# Shaping a minibinder against NrdR

An arginine sat at the heart of the site, offering both a hydrocarbon stem for packing and a charged tip for hydrogen bonding. It belonged to the target, the transcriptional repressor NrdR from Actinomycetota. All structures and outcomes here came from model predictions, and none from experiment.

Target sequence: MYCPFCHNEQSRVIDSRVIDSGTSIRRRRECAACKGRFTTIEKAVLSVVKRNGLAEPFSRDKLIRGVKRACQGRDVSDDALKKLAQEVEETVRSHGSSQVNANDIGLAILEPLRDLDEVAYLRFASVYKSFESADDFESEIRLMRRRDRDSF

Starting binder: QSVSEQLRERFNIIRRLKEEGDPENIEIIKELIEEIKDIGRENGYSEDSVSILEYFAEHIGVPDKLV

Co-folded model of the target and the binder:
């Protein structure tokens, strides 16, 4: 592996640690020539298949941006979004496949998002579940109205 | 006409206008979204529920943008 500082081809591993709940290996390396130290991360490949059939690499940053859009106007911190994205990635990777449909990622977001903010959850669910009729949407709204008005 | 029918009618119009892809439809879609919000308010929906209706109407036809 080329040193990022001097491009020497030889380095040695000083340390290896399993991180991200077992899904990644972080390695510390030292260049044989310049003695510069650098870190590498090894992950299993995960591809996301979109509705159009095209595939792209899984991205926590893209997931965070999509969920943050549903959180507009809500009191949800960036740290909460980072934790949610980590939890979703761990869930999706636990299924053991190198490919996942974008729809399955969206479904995996719903439960942790509901625990975080119910309004953001309902926004996301309405679009991502593709509420195909007003009946689907009306059912979710009626449930909210009952909770808002119940004194029991 | 029920609240459900009023909302469904407008969601379907928005879906068709977005499928056409004509930029002149943008102002028509904005007006329909305001109507949806007004329908919700007139029928006792909370502002949180109205914001969900608005968000859904804005994102009809573009779910891939979320992930």
């Amino acid at each position: 592996m080329y040193c990022p500082f001097c491009h020497n081809e030889q380095s040695r591993v000083i340390d290896s640690r399993v991180i991200d709940s077992g899904t990644s290996i972080r390695r510390r390396r030292e260049c044989a020539a310049c003695k510069g130290r650098f870190t590498t991360i090894e992950k299993a490949v995960l591809s996301v298949v979109k509705r159009n059939g095209l595939a792209e690499p899984f991205s926590r940053d893209k997931l965070i941006r999509g969920v943050k859009r549903a959180c507009q106007g809500r009191d949800v911190s960036d740290d909460a979004l980072k934790k949610l994205a980590q939890e979703v990635e761990e869930t999706v990777r636990s299924h053991g496949s190198s490919q996942v449909n974008a729809n399955d990622i969206g479904l995996a977001i719903l439960e942790p998002l509901r625990d975080l903010d119910e309004v953001a959850y309902l926004r996301f669910a309405s679009v991502y579940k593709s509420f195909e009729s007003a009946d689907d949407f009306e059912s979710e709204i009626r449930l909210m109205r009952r909770r808002d008005r119940d004194s029991f | 006409q029920s609240v459900s029918e009023q909302l469904r009618e407008r969601f379907n119009i928005i879906r068709r206008l977005k499928e056409e892809g004509d930029p002149e439809n943008i102002e028509i879609i904005k007006e329909l979204i305001e109507e949806i919000k007004d329908i919700g308010r007139e029928n006792g929906y909370s502002e949180d529920s109205v914001s969900i209706l608005e968000y859904f109407a804005e994102h009809i036809g573009v779910p891939d943008k979320l992930v």

The 67-residue binder laid its third helix across that arginine, Arg123, while its tail reached toward the target's Phe124 and Tyr128. Each variant mutated only the binder and was compared with the working design, the best found up to then.

## 1. Leucine in place of Ile52

The binder's Ile52 nestled among the target's Val119, Leu122, Arg123, Phe137 and Met144. Leucine was far inferior by the score, and the binder could not be placed reliably. Since the two side chains are isomers, shape probably mattered more than hydrophobicity alone.

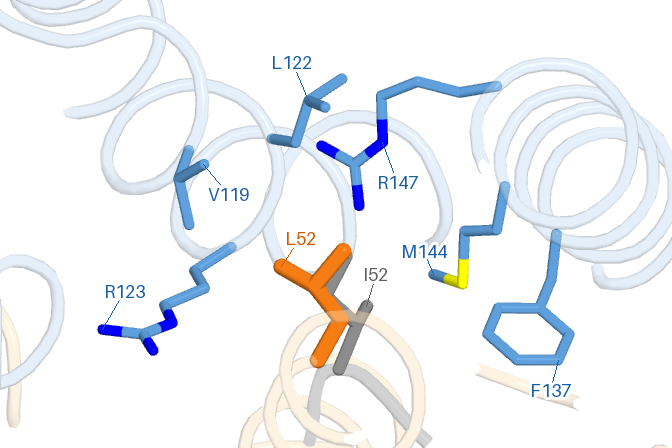
Leucine (orange) in place of Ile52 (gray), with target residues in blue, including Val119, Leu122, Arg123 and Phe137. Dashes in these pictures mark polar contacts in a single prediction; a bond that most other predictions lack is treated as absent in the text.

## 2. Tyrosine in place of Ile52

Tyrosine was tried in the same pocket, by the target's Leu122 and Phe137. It underperformed severely in silico. No dependable binding mode emerged, perhaps because the ring was too bulky for the space.

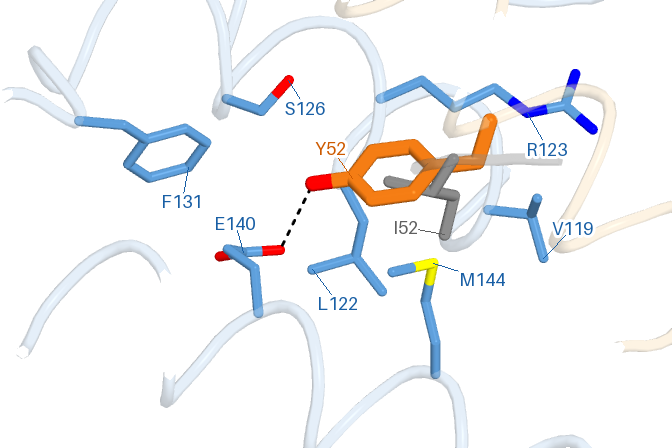
Tyrosine in place of Ile52, near the target's Leu122, Arg123 and Phe131.

## 3. Aspartate in place of His59

His59 rested against the target's Val127. Aspartate left the score essentially unchanged and was not kept. The Val127 contact survived, while the binder's Asp64 gained salt bridges to the target's Lys50 and Lys62. The tail also lost packing against the target's Arg51 and Ala102, so gains and losses may have cancelled.

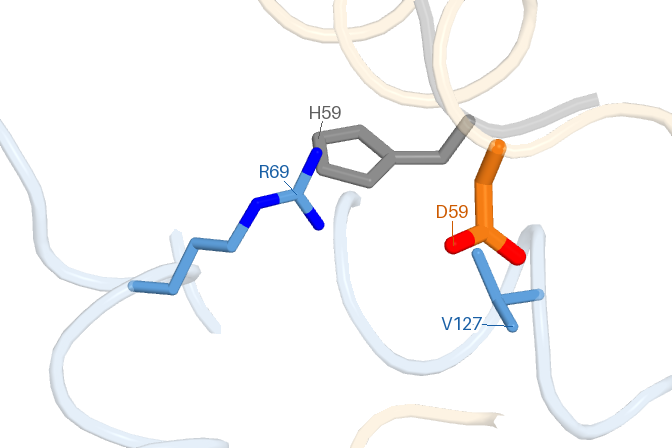
Aspartate in place of His59, with the target's Arg69 and Val127.

## 4. Lysine in place of Tyr45, phenylalanine in place of Tyr55

Tyr45 hydrogen-bonded to the target's Glu138 and leaned on Ile141 and Arg145; Tyr55 lay against the target's Ala70, Arg123 and Val127. The pair was predicted to stabilize the complex and entered the working design.

Lys45 only grazed Glu138, whereas Phe55 kept the ring's partners and added the target's Arg69. Dropping the hydroxyl may have eased burial, but neither mutation was tested alone.

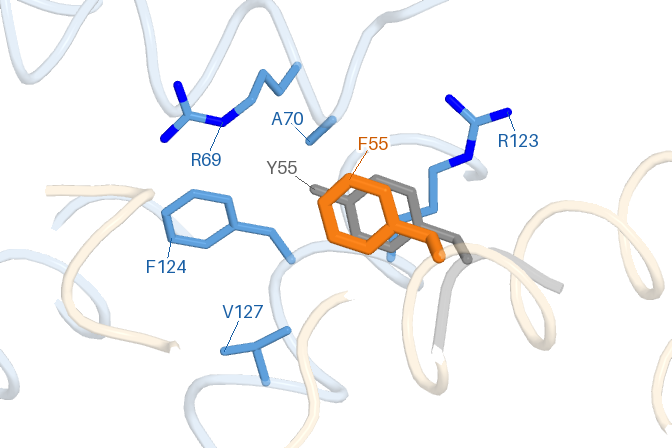
Phenylalanine in place of Tyr55, among the target's Arg69, Ala70, Arg123 and Val127.

## 5. Threonine in place of Asp48, arginine in place of His59

Asp48 formed a salt bridge with the target's Arg74 and touched Val119; His59 met the target's Val127. The mutations were predicted to destabilize the complex greatly, leaving its geometry uncertain. Losing the salt bridge, or adding positive charge near the target's Arg69, could have been responsible.

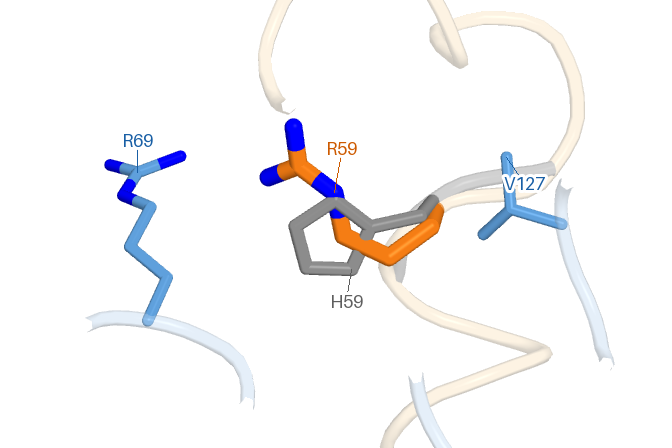
Arginine in place of His59, with the target's Arg69 and Val127.

## 6. Tyrosine in place of Leu53

Leu53 contacted the target's Phe137. Tyrosine was superior by the score and was carried forward. It retained that partner, while the tail gained packing with the target's Tyr128 and hydrogen bonds to Arg51 and Lys62. Aromatic pairing may have helped, though the local contacts did not explain the gain.

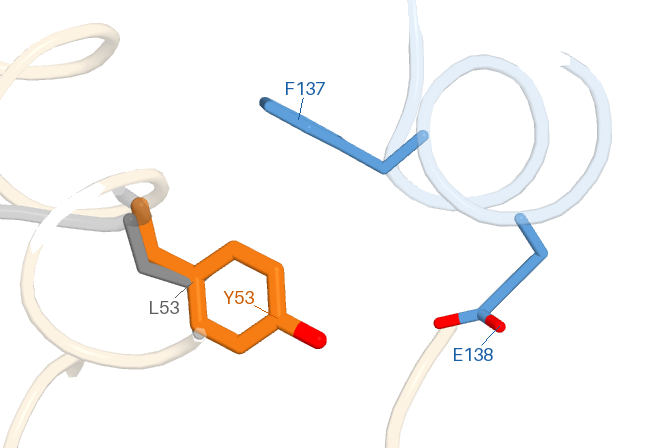
Tyrosine in place of Leu53, beside the target's Phe137 and Glu138.

## 7. Aspartate in place of Ile52, glutamate in place of Phe55

Ile52 and Phe55 both pressed on the target's Arg123 and its nonpolar neighbors. This variant underperformed by a wide margin in silico, with no credible placement. Even beside an arginine, burying carboxylates probably cost too much in lost hydration.

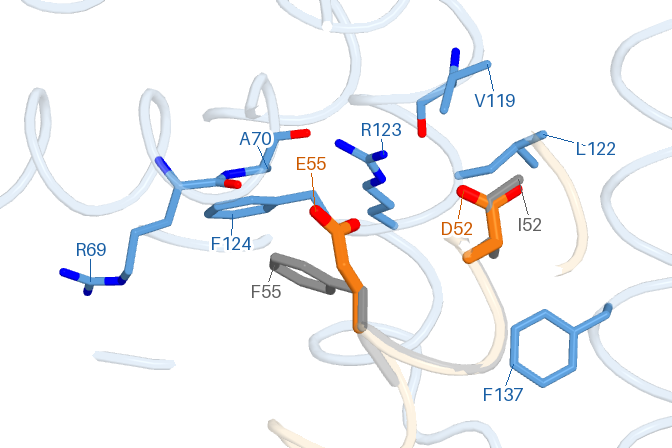
Aspartate in place of Ile52 and glutamate in place of Phe55, overlaid on the earlier pose by the target's Ala70, Leu122 and Arg123.

## 8. Glutamine in place of Arg8, methionine in place of Val67

Arg8 touched the target's Ser133. Val67 met the target's Leu63, Ile105 and Tyr128, and its backbone bonded to Lys50. By the score, the variant was inferior.

Gln8 added hydrogen bonds to the target's backbone at Glu132 and Ala134. Met67 reached the target's Ile109 and shifted its backbone bond to Lys62, while the binder's Pro63 and Asp64 lost contacts. A disturbed tail was plausible, but blame could not be assigned to either mutation.

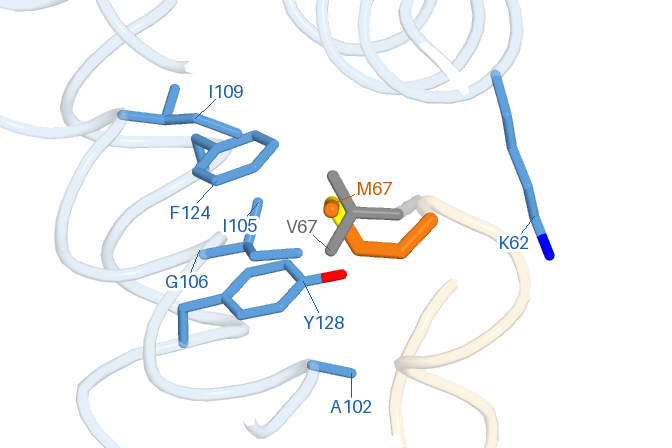
Methionine in place of Val67, near the target's Lys62, Ile105, Ile109 and Tyr128.

## 9. Leucine in place of Phe55

Phe55 covered the target's Ala70, Arg123 and Val127. Leucine was predicted to destabilize the complex sharply, and no trustworthy arrangement appeared. This surface seemed to need a broad, flat ring.

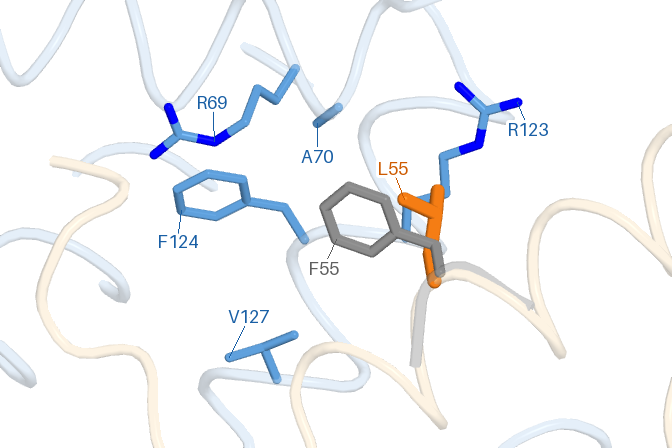
Leucine in place of Phe55, overlaid on the earlier pose by the target's Ala70, Arg123 and Val127.

## 10. Glutamine in place of Phe11

Phe11, in the first helix, merely brushed the target's Ala134 and Phe137. Glutamine proved far inferior by the score, leaving the binder's position unresolved. Such light contacts did not explain the loss; the ring may have supported the binder's own fold.

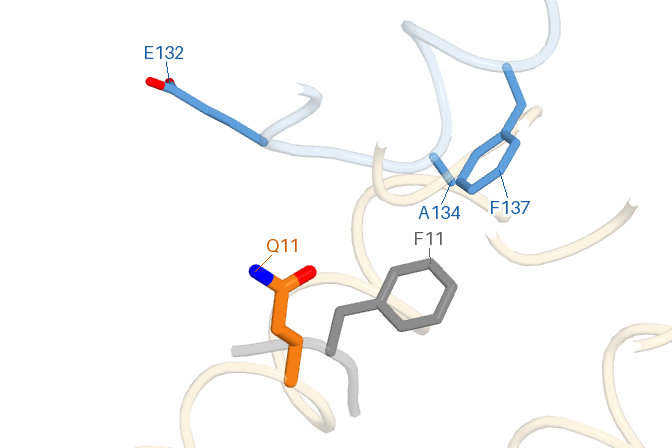
Glutamine in place of Phe11, overlaid on the earlier pose near the target's Glu132, Ala134 and Phe137.

## 11. Serine in place of Phe56

Phe56 sat against the target's Ser126, Phe131 and Phe137. Serine performed about equally in silico and was not adopted. It hydrogen-bonded to Ser126, and the binder's Arg15 gained a salt bridge to the target's Glu132, possibly offsetting the lost packing.

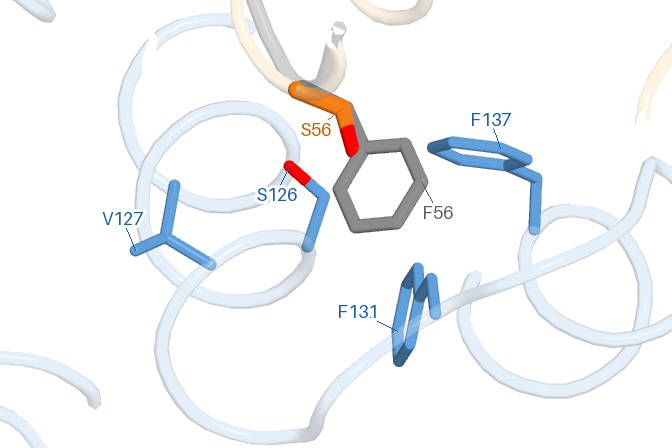
Serine in place of Phe56, with the target's Ser126, Phe131 and Phe137.

## 12. Tyrosine in place of Leu66

In the tail, Leu66 fitted among the target's Gly66, Phe124, Val127 and Tyr128. Tyrosine underperformed in silico. It lost Val127, the binder's Pro63 let go of Tyr128, and the binder's Lys65 approached the like-charged target Arg69. The larger ring probably displaced the tail.

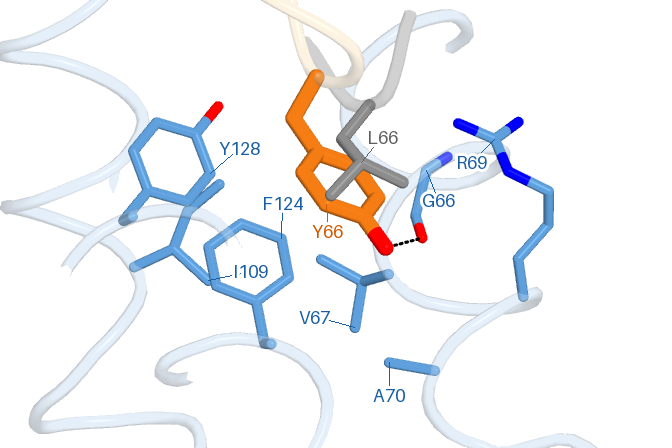
Tyrosine in place of Leu66, among the target's Gly66, Arg69, Phe124 and Tyr128.

## 13. Glycine in place of Ser4

Ser4, in the first helix, hydrogen-bonded to the target's Asp135. Glycine roughly tied by the score, so serine stayed. Gly4 only skimmed the target's Ser133 and Ala134, suggesting that the lost bond had contributed little.

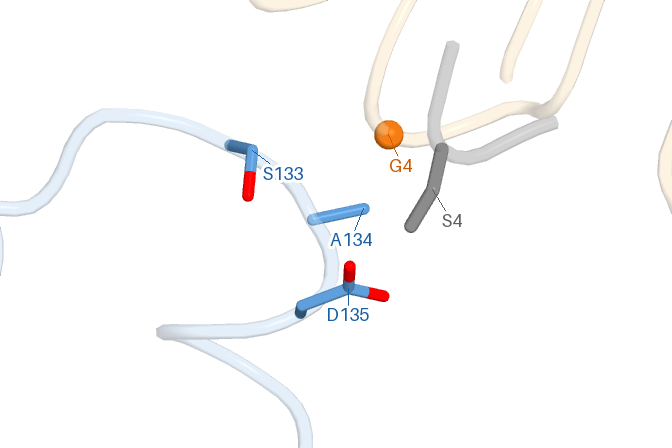
Glycine in place of Ser4, near the target's Ser133, Ala134 and Asp135.

## 14. Leucine in place of Tyr53, alanine in place of Phe55, glutamate in place of Lys65

Tyr53 touched the target's Phe137, Phe55 covered the patch around its Arg123, and the backbone of Lys65 bonded to its Arg69. A large destabilization was predicted, without a reliable structure for the complex. Removing the Phe55 ring was the likeliest cause, given variant 9, although the change made in variant 6 was also undone.

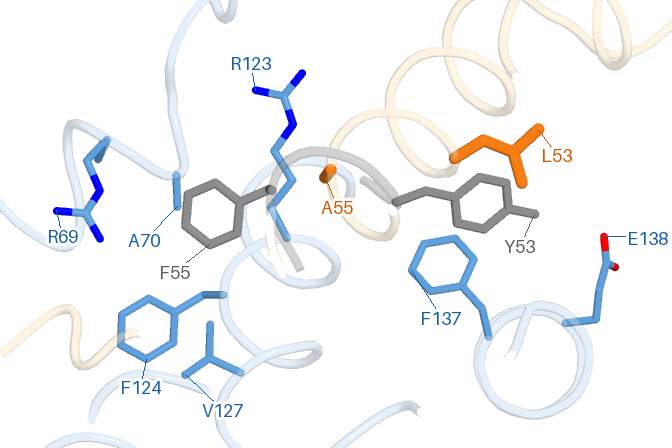
Alanine in place of Phe55 and leucine in place of Tyr53, with the target's Ala70, Arg123, Val127 and Phe137.

## 15. Tyrosine in place of His59

His59 still lay on the target's Val127. The tyrosine variant outperformed the working design in silico and replaced it. Tyr59 kept Val127 and engaged the target's Arg69 through packing and a hydrogen bond, probably thanks to its longer reach and uncharged hydroxyl.

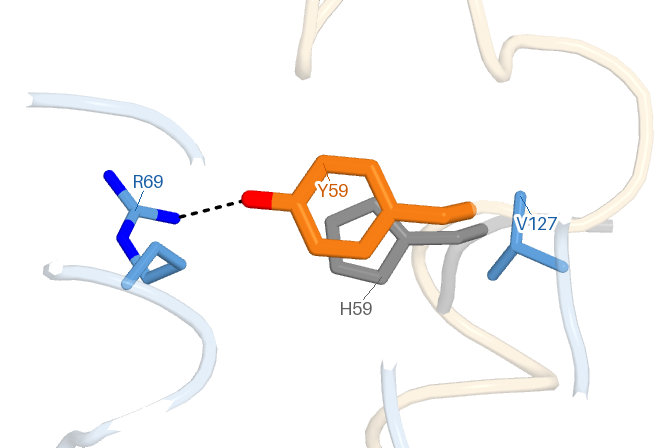
Tyrosine in place of His59, with the target's Arg69 and Val127.

## 16. Leucine in place of Phe11

Phe11 now made glancing contact with the target's Glu132 and Phe137. Leucine was greatly inferior by the score and yielded no convincing binding mode. Taken with glutamine, this suggested a need for the ring's size or shape, perhaps within the binder's core.

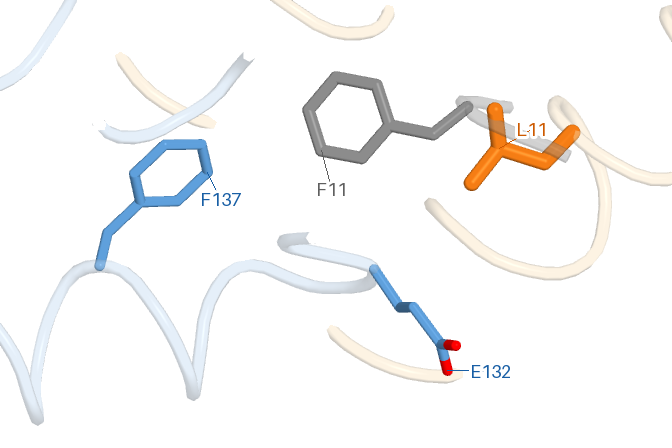
Leucine in place of Phe11, overlaid on the earlier pose near the target's Glu132 and Phe137.

## 17. Valine in place of Ser49, arginine in place of Phe56, glutamate in place of Lys65

Ser49 and Lys65 had no consistent partner at this stage, while Phe56 touched the target's Ser126, Val127, Phe131 and Phe137. Together the mutations were predicted to stabilize the complex, and all were kept.

Val49 met the target's Ile141. Arg56 hydrogen-bonded to the target's Ser126 backbone while still lying against Ser126 and Phe137. The backbone of Glu65 bonded to the target's Arg69, and the binder's Tyr53 gained a hydrogen bond to the target's Glu138. Added packing, new bonds and better charge matching may each have helped, but their effects were not separated.

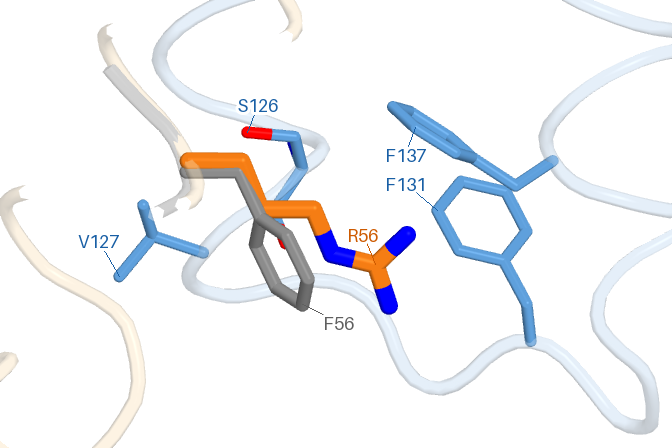
Arginine in place of Phe56, with the target's Ser126, Val127, Phe131 and Phe137.

## What NrdR wanted from a binder

Variant 17 was the best overall, far superior to the start by the score. It carried Lys45, Val49, Tyr53, Phe55, Arg56, Tyr59 and Glu65.

Final binder: QSVSEQLRERFNIIRRLKEEGDPENIEIIKELIEEIKDIGRENGKSEDVVSIYEFRAEYIGVPDELV

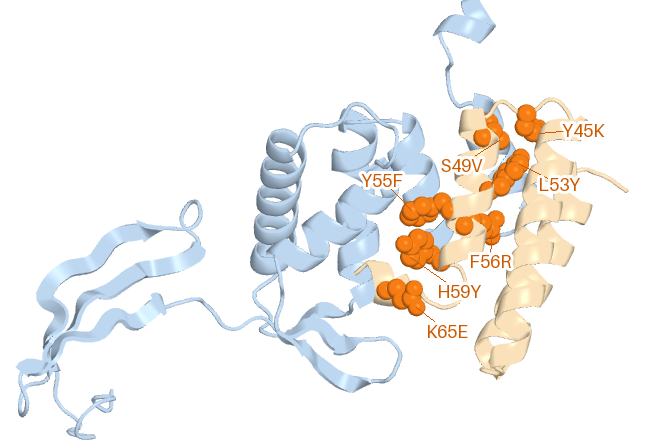
The final complex, with the target pale blue, the binder pale orange and the side chains that differ from the start as orange spheres.

The predictions favored a third helix with isoleucine at 52 and phenylalanine at 55 flanking the target's Arg123, supported by tyrosines at 53 and 59. Tyr59 kept its contact with the target's Val127, though its bond to Arg69 did not persist in the final model. Around this core, the binder's Asp48 paired with the target's Arg74, and its Ser51 bonded to the target's Arg123. Position 56 accepted polar side chains that bonded to the target's Ser126, while position 4 tolerated glycine.

In the tail, the predictions favored compact aliphatic residues, Leu66 and less certainly Val67, against the target's Phe124 and Tyr128. They argued against enlarging those side chains, reshaping Ile52, shrinking Phe55, putting acids in that central pair, or replacing the binder's Phe11, however little it touched the target.